Side-chain replacements in a minibinder against a Ligilactobacillus helix-turn-helix protein

The site poses a problem of mixed chemistry: a binder must cover small and aliphatic side chains on two helices and the loop between them, while accommodating charges of both signs nearby. The target is a helix-turn-helix type 11 domain-containing protein from Ligilactobacillus, and the binder has 81 residues. All structures and changes in binding described here are computed, not measured.

Target sequence: MKAIELTHSEDKVLSVIRATTEPIRSKEIAELTNLSVRQVFKAIENLRHKGIPVVASRNGTTGVKIAKTEEEKEKCIRTLTNQSAKILETSTRLKNADLETWKKRVKVM

Starting binder: MKKLSKKELKKAIGRLLIKMEKEKFKKIVRRWRKFFIKNVKSVEHYLNFLKFLQRHAKNYPKSIKKELEKLIKQAEELLKE

Folding the sequences together gives this model.
Amino acid sequence: MKAIELTHSEDKVLSVIRATTEPIRSKEIAELTNLSVRQVFKAIENLRHKGIPVVASRNGTTGVKIAKTEEEKEKCIRTLTNQSAKILETSTRLKNADLETWKKRVKVM
Amino acid sequence: MKKLSKKELKKAIGRLLIKMEKEKFKKIVRRWRKFFIKNVKSVEHYLNFLKFLQRHAKNYPKSIKKELEKLIKQAEELLKE
């Protein structure tokens, strides 16, 4: 079994998340670890890439926790998949925008 | 070395946090205490919280670092059960 190597920031962030079963907000993690919120988001992204099951709260809070069940993983995966699909749709709509005619089609009312 | 129960380990962590707050970095240690009281409930959580404290203990006296090591070993022993 291959070991997962963590940076110091990733280790700090994971240690806080693993110290509770309750979802914890990224701002609180940042305050506890003395990292910026941006650094915490990056650490969480990297932890997920490394196979650590950090998921968003299912009840609509912005907190994160370690998934305990496949259902918790699937819910988070579906949210991420839906976000990716929306980004792809936006890209497709932009690709199809007509630089010559779009102005004629704009109507405010 | 005498084994601590879960309740005794929780109390020992609480006392350690009070020592750390009195020593230095009051503001951040108060945040750690609030988090501990609110969120840290199982022996596994105690172990991970203690490891978190150890990572932030570089600027503390050796007596506090040694106490952290002792409590980490106690949590590890309880998890074997």

The starting binder meets the target through its second and third helices. Each variant is made from the incumbent, the best design so far, and compared with it.

H45Q replaces a histidine in binder helix 3 that rests against target A19, T20 and T21. Predicted affinity is lower, and histidine stays. The variant has no reliably modelled complex, so its contacts cannot explain the loss, although a flexible glutamine may fit this loop less well than the ring.

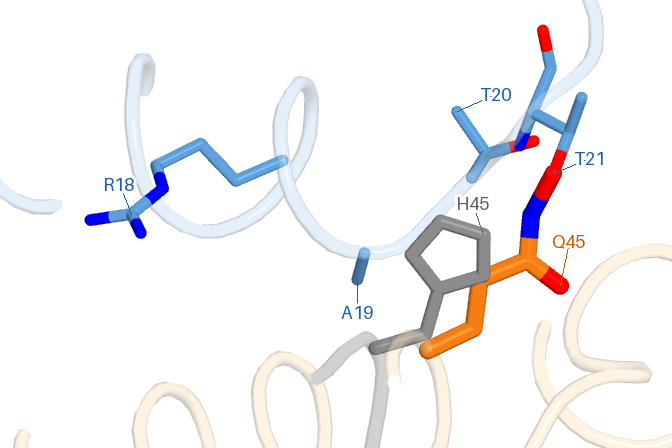
H45Q beside target R18, A19, T20 and T21, with the old side chain in gray, the new one in orange and target residues in blue. Throughout, dashed lines are the polar contacts of just the one model drawn; only those that persist from model to model count as bonds in the text.

N48Y puts an aromatic ring on the same helix, where asparagine touches target R18 and A19. Predicted binding is essentially unchanged, and the replacement is not kept. Tyrosine retains both contacts and adds a hydrogen bond to R18, but binder N39 loses its backbone hydrogen bond to target T20, which may cancel the gain.

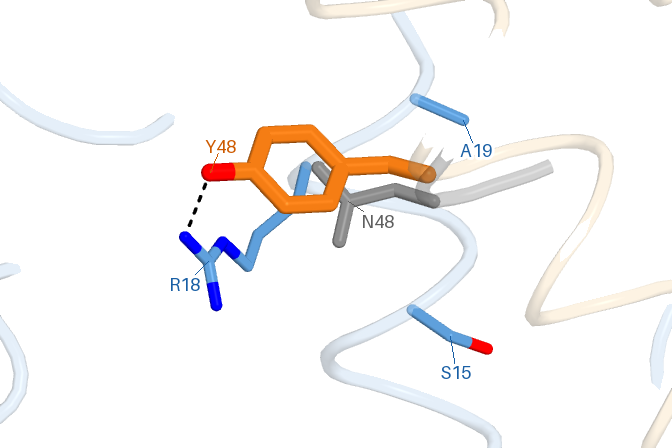
N48Y with target S15, R18 and A19.

F35H and E44V are made together. Binder F35, in helix 2, lies against target V16, A19, T20, I24 and L32, whereas binder E44, in helix 3, only grazes target R18. The variant is a poorer predicted binder and is dropped, with no dependable pose. A polar ring on a largely nonpolar patch is a plausible cause, but this pair does not separate the two effects.

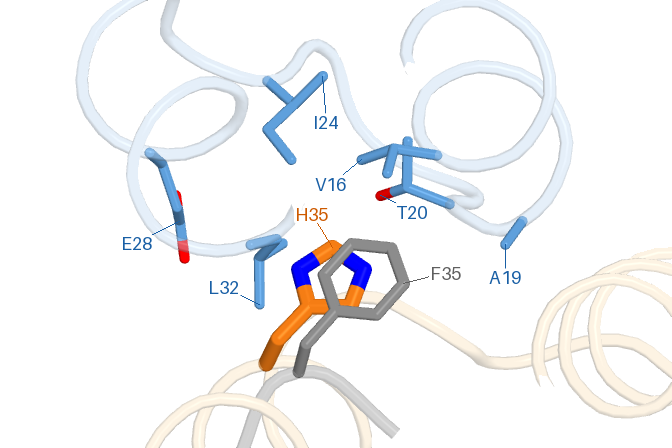
F35H with target V16, A19, T20, I24, E28 and L32.

N39R lengthens a helix 2 residue that touches target T20 and hydrogen-bonds to it through the binder backbone. The replacement is predicted to strengthen binding, and the variant becomes the incumbent. Arginine keeps that bond and adds salt bridges to target E22 and E28 and a hydrogen bond to the backbone of P23. Its reach and positive charge appear well matched to this acidic edge.

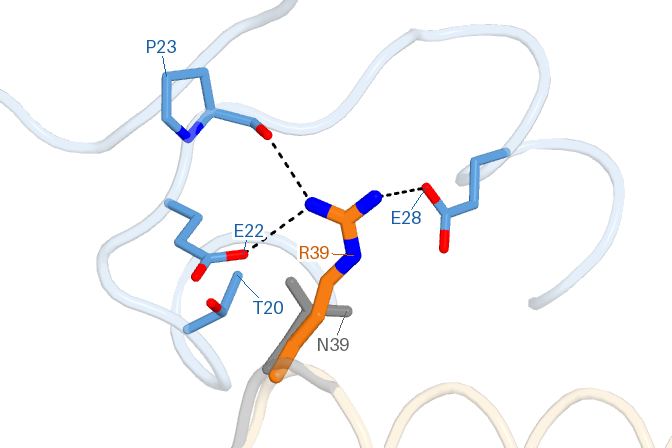
N39R with target T20, E22, P23 and E28.

R31M removes the charge from a helix 2 arginine that starts out against target E31. Predicted affinity is much lower, so arginine remains. No confident complex emerges. Attraction to the glutamate may matter even without a modelled salt bridge, but the modest original contact does not explain so large a loss.

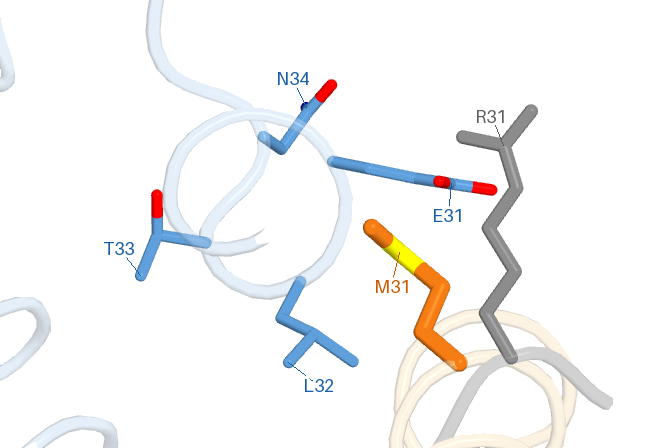
R31M with target E31, L32, T33 and N34.

H45N shortens the histidine that lies on target A19, T20 and T21. This variant is a better predicted binder and takes over as incumbent. Asparagine keeps A19 and T20 and hydrogen-bonds to the backbone of target R18, while binder E44 gains a salt bridge to R18. Binder N48 loses its own bond to that backbone, and binder F35 loses target V16. Since glutamine offers the same amide and fares worse, the shorter reach probably matters.

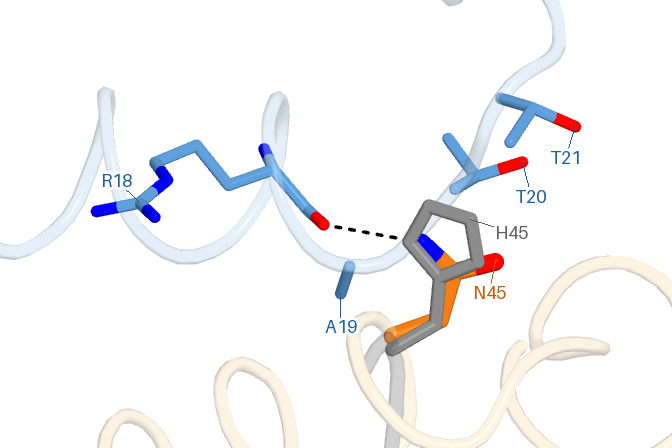
H45N with target R18, A19, T20 and T21.

V40K, N45S, F49E and R55H form the next variant. Binder V40, in a loop, and F49, in helix 3, both touch target A19, and binder N45 holds the backbone of target R18. Binder R55, also in helix 3, pairs with target D11 and hydrogen-bonds to S15. The set is predicted to weaken binding greatly and is discarded. It gives no reliable pose and no single culprit, though two new charges around the A19 methyl group could be costly.

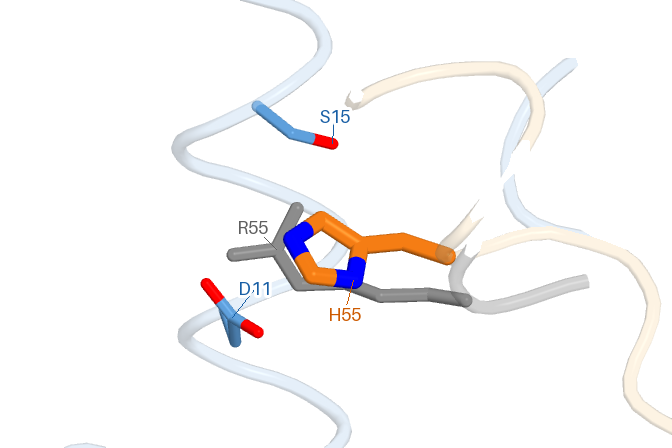
R55H with target D11 and S15.

F35H is now made alone, at a phenylalanine covering target A19, T20, I24 and L32. Predicted affinity is far lower, and the incumbent stands. The complex again cannot be modelled with confidence, but the loss now belongs to one replacement. A smaller, polar ring probably covers this hydrophobic patch poorly.

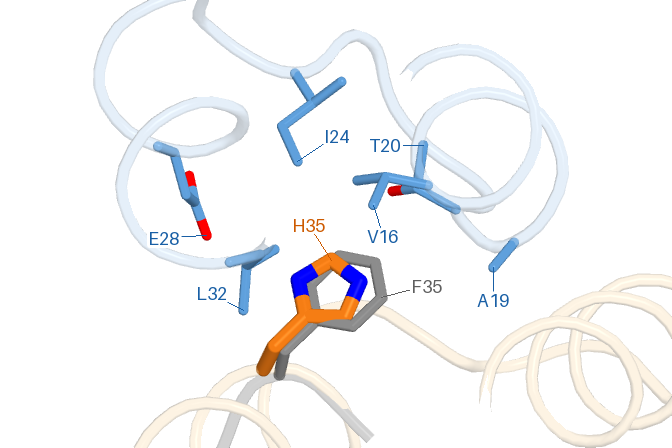
F35H with target V16, A19, T20, I24, E28 and L32.

I28V, R39A, E44D and N45M are combined. Binder I28, in helix 2, brushes target E31, L32 and N34; binder R39 bridges target E22 and E28; and binder E44 and N45 both engage target R18. The result is a much poorer predicted binder, without a trustworthy pose, and is set aside. Alanine cannot form salt bridges and methionine lacks the amide, so several polar contacts are probably forfeited at once.

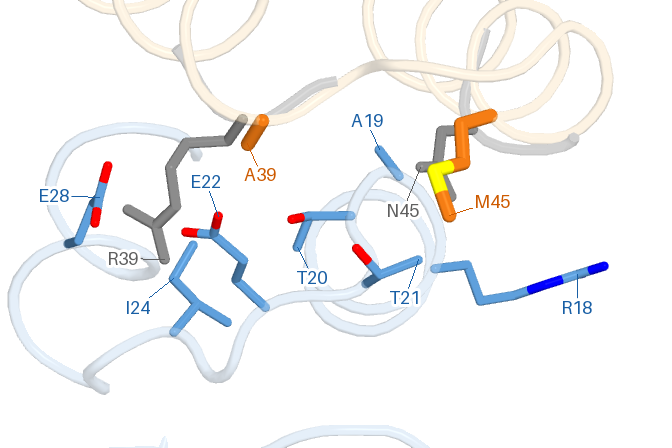
N45M and R39A with target R18, A19, T20, T21, E22, I24 and E28.

I28Q and R55A alter opposite flanks of the interface. The isoleucine is in marginal contact with target E31, L32 and N34, and the arginine bonds to target D11 and S15. Together they are predicted to strengthen binding, and both enter the incumbent. Binder Q28 hydrogen-bonds to the backbone of target E31 and L32, while binder A55 sits against target K12. Glutamine may satisfy exposed carbonyls at the helix end, and alanine may relieve repulsion from K12. Neither is tested alone, but the D11 salt bridge is dispensable in this pairing.

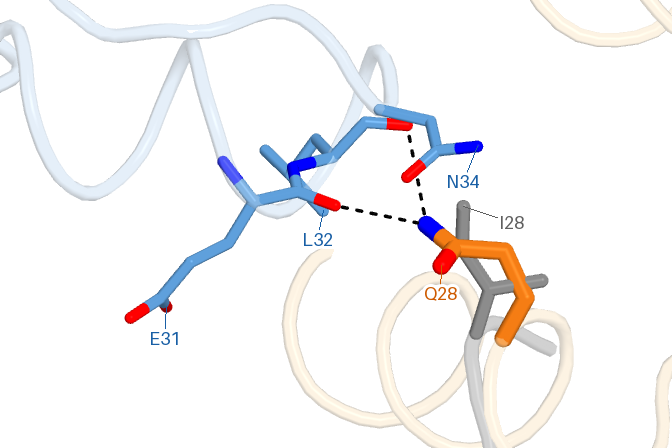
I28Q with target E31, L32 and N34.

K38R exchanges one basic residue for another at a helix 2 position with no persistent target contact. Predicted affinity is about the same, and lysine stays. Arginine also makes no lasting contact, consistent with the neutral result.

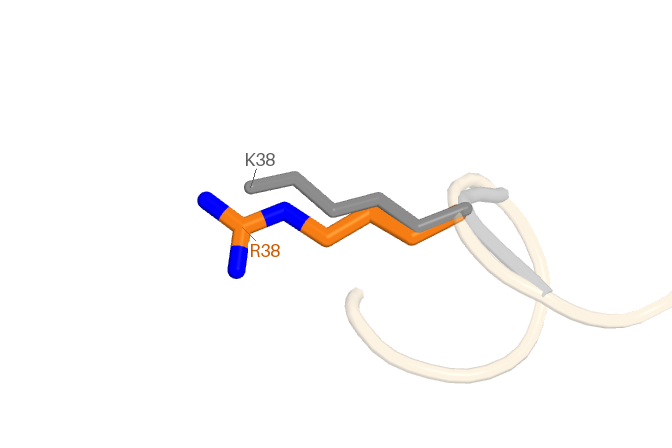
K38R, with no target residue close enough to be drawn.

F52Y adds a hydroxyl to a helix 3 ring that now lies against target V16, L32 and T33. The replacement is predicted to weaken binding sharply and is not retained. Tyrosine touches target K12, S15 and V16 and hydrogen-bonds to the backbone of L32, but no longer packs against L32 or T33. The new bond apparently fails to repay the cost of fitting a larger, more polar group here.

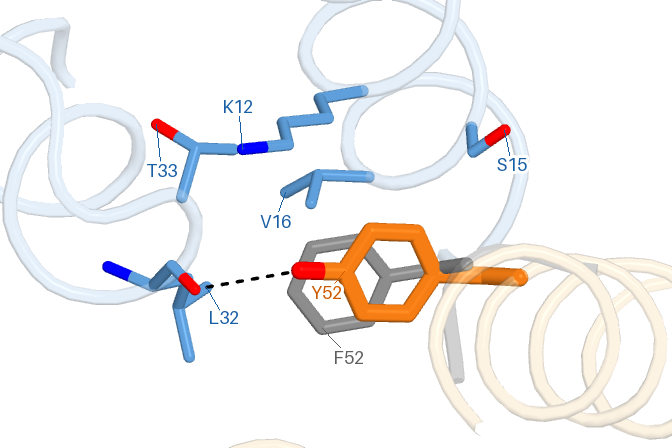
F52Y with target K12, S15, V16, L32 and T33.

F35N substitutes a small amide for the ring on target A19, T20, I24 and L32. Predicted affinity is much lower, and phenylalanine is kept. There is no dependable pose to inspect, but the agreement with F35H suggests that this position needs nonpolar bulk.

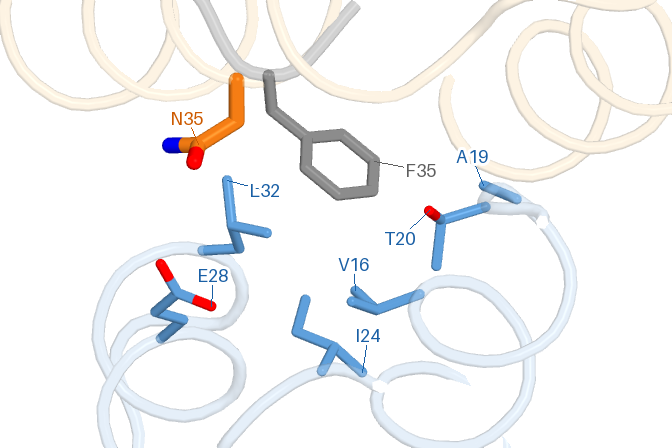
F35N with target V16, A19, T20, I24, E28 and L32.

R31Y, V40Y, E44A and N45Y introduce three tyrosines and an alanine. Binder R31 lightly touches target E31 and L32, binder V40 skims target A19, and binder E44 and N45 bond to target R18. The variant is a far poorer predicted binder and is dropped. No pose is convincing; crowding near the target loop and loss of the R18 salt bridge are both possible causes.

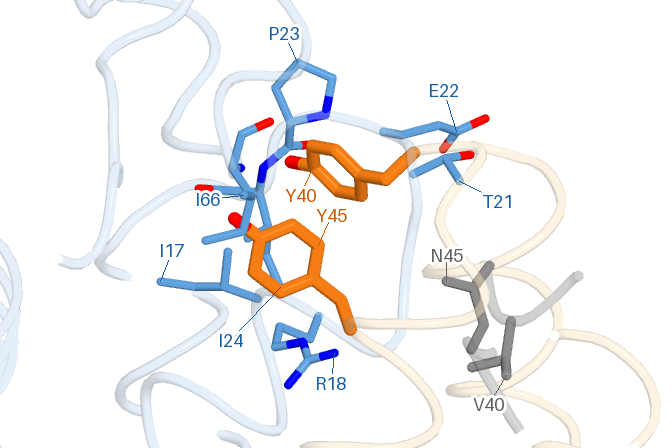
N45Y and V40Y, with the variant laid onto the earlier design's pose, beside target I17, R18, T21, E22, P23, I24 and I66.

K6E, in binder helix 1, and F25N, in a binder loop, replace residues that make no steady contact with the target. Predicted binding hardly changes, and neither is carried forward. The new residues also stay clear of the interface, which probably explains the tolerance.

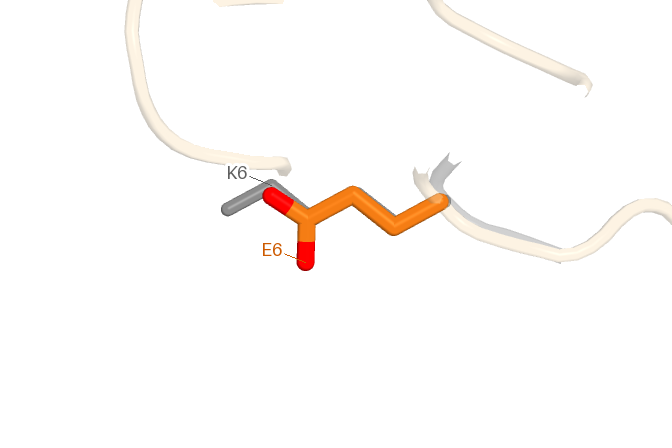
K6E, with no target residue near enough to be drawn.

I18T, F52V, N59G and K73E are made together. Of the original residues, only binder F52 has steady target contacts, with V16, L32 and T33. Predicted affinity is higher, and all four pass into the incumbent. Valine rests on target S15 and V16, while the other three remain off the interface. Binder N48 gains target S15, and binder H56 now touches target T33 and hydrogen-bonds to its backbone. Binder Q28 loses its bond to target L32, and binder F49 leaves target A19. A smaller residue at 52 may let helix 3 settle closer, consistent with the tyrosine result, but the distant replacements could also contribute.

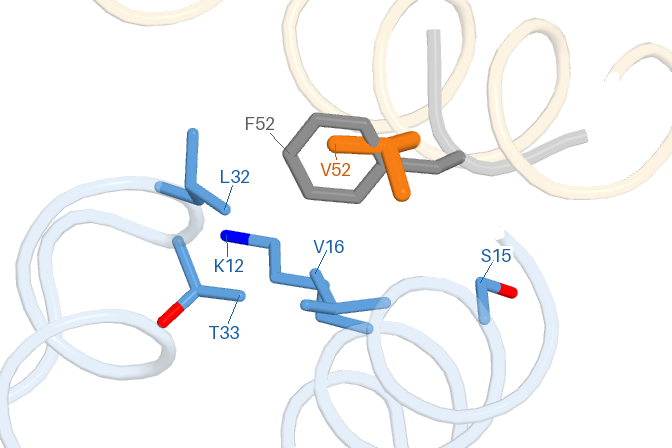
F52V with target K12, S15, V16, L32 and T33.

N45D and N48Y replace two binder asparagines. The first bonds to the backbone of target R18 and touches A19 and T20, and the second lies along target S15, R18 and A19. The pair is predicted to weaken binding greatly and is discarded. Aspartate keeps A19 and T20 but loses the backbone bond, while tyrosine keeps its neighbours and adds a hydrogen bond to R18. Aspartate cannot donate to a carbonyl and is the likelier cause, although the earlier neutral result for N48Y comes from a different background.

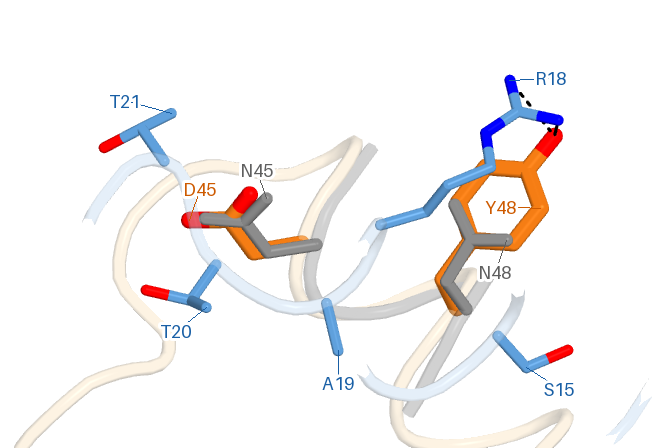
N45D and N48Y with target S15, R18, A19, T20 and T21.

A55S adds a hydroxyl to the binder alanine against target K12. Predicted affinity is comparable, so alanine remains. Serine makes the same contact without a new hydrogen bond, suggesting that either small residue fits.

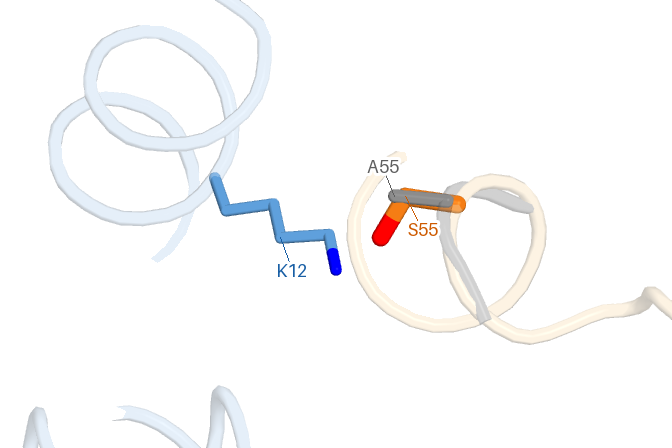
A55S with target K12.

The best design carries I18T, I28Q, N39R, H45N, F52V, R55A, N59G and K73E. It is a far better predicted binder than the start, and its interface is modelled with confidence.

Final binder: MKKLSKKELKKAIGRLLTKMEKEKFKKQVRRWRKFFIKRVKSVENYLNFLKVLQAHAKGYPKSIKKELEKLIEQAEELLKE

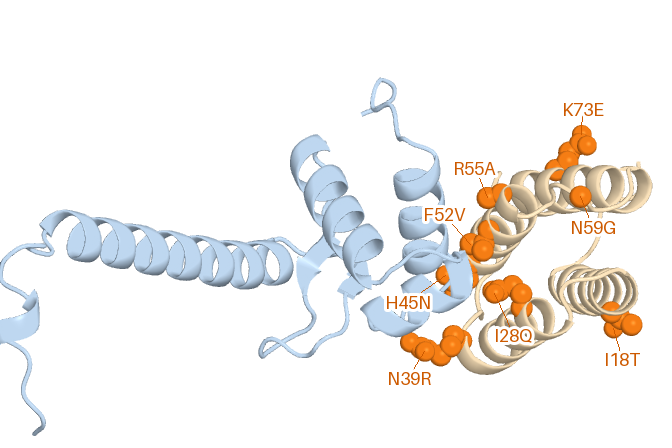
The whole final complex, with the target in pale blue, the binder in pale orange and side chains that differ from the start as orange spheres.

For this target, the predictions favor a nonpolar centre ringed by well-placed polar groups. Binder F35 covers target A19, T20, I24 and L32, beside binder W32, which contacts L32 and is never varied. Long, basic R39 reaches target E22 and E28. At binder position 45, a short neutral amide bonds to the backbone of target R18, and binder E44 pairs with the R18 side chain.

With less certainty, because they arrive in combinations, the predictions also favor binder Q28 at the backbone of target E31, a compact hydrophobe at 52 over target S15 and V16, and a small residue at 55 against target K12. Binder N48 and H56 complete the helix 3 contacts, and binder R31 is worth keeping despite its light contact. The predictions argue against small polar residues at binder position 35, methionine at 31, tyrosine at 52, and glutamine or probably aspartate at 45. An added hydrogen bond appears to help only when the surrounding contacts can accommodate it.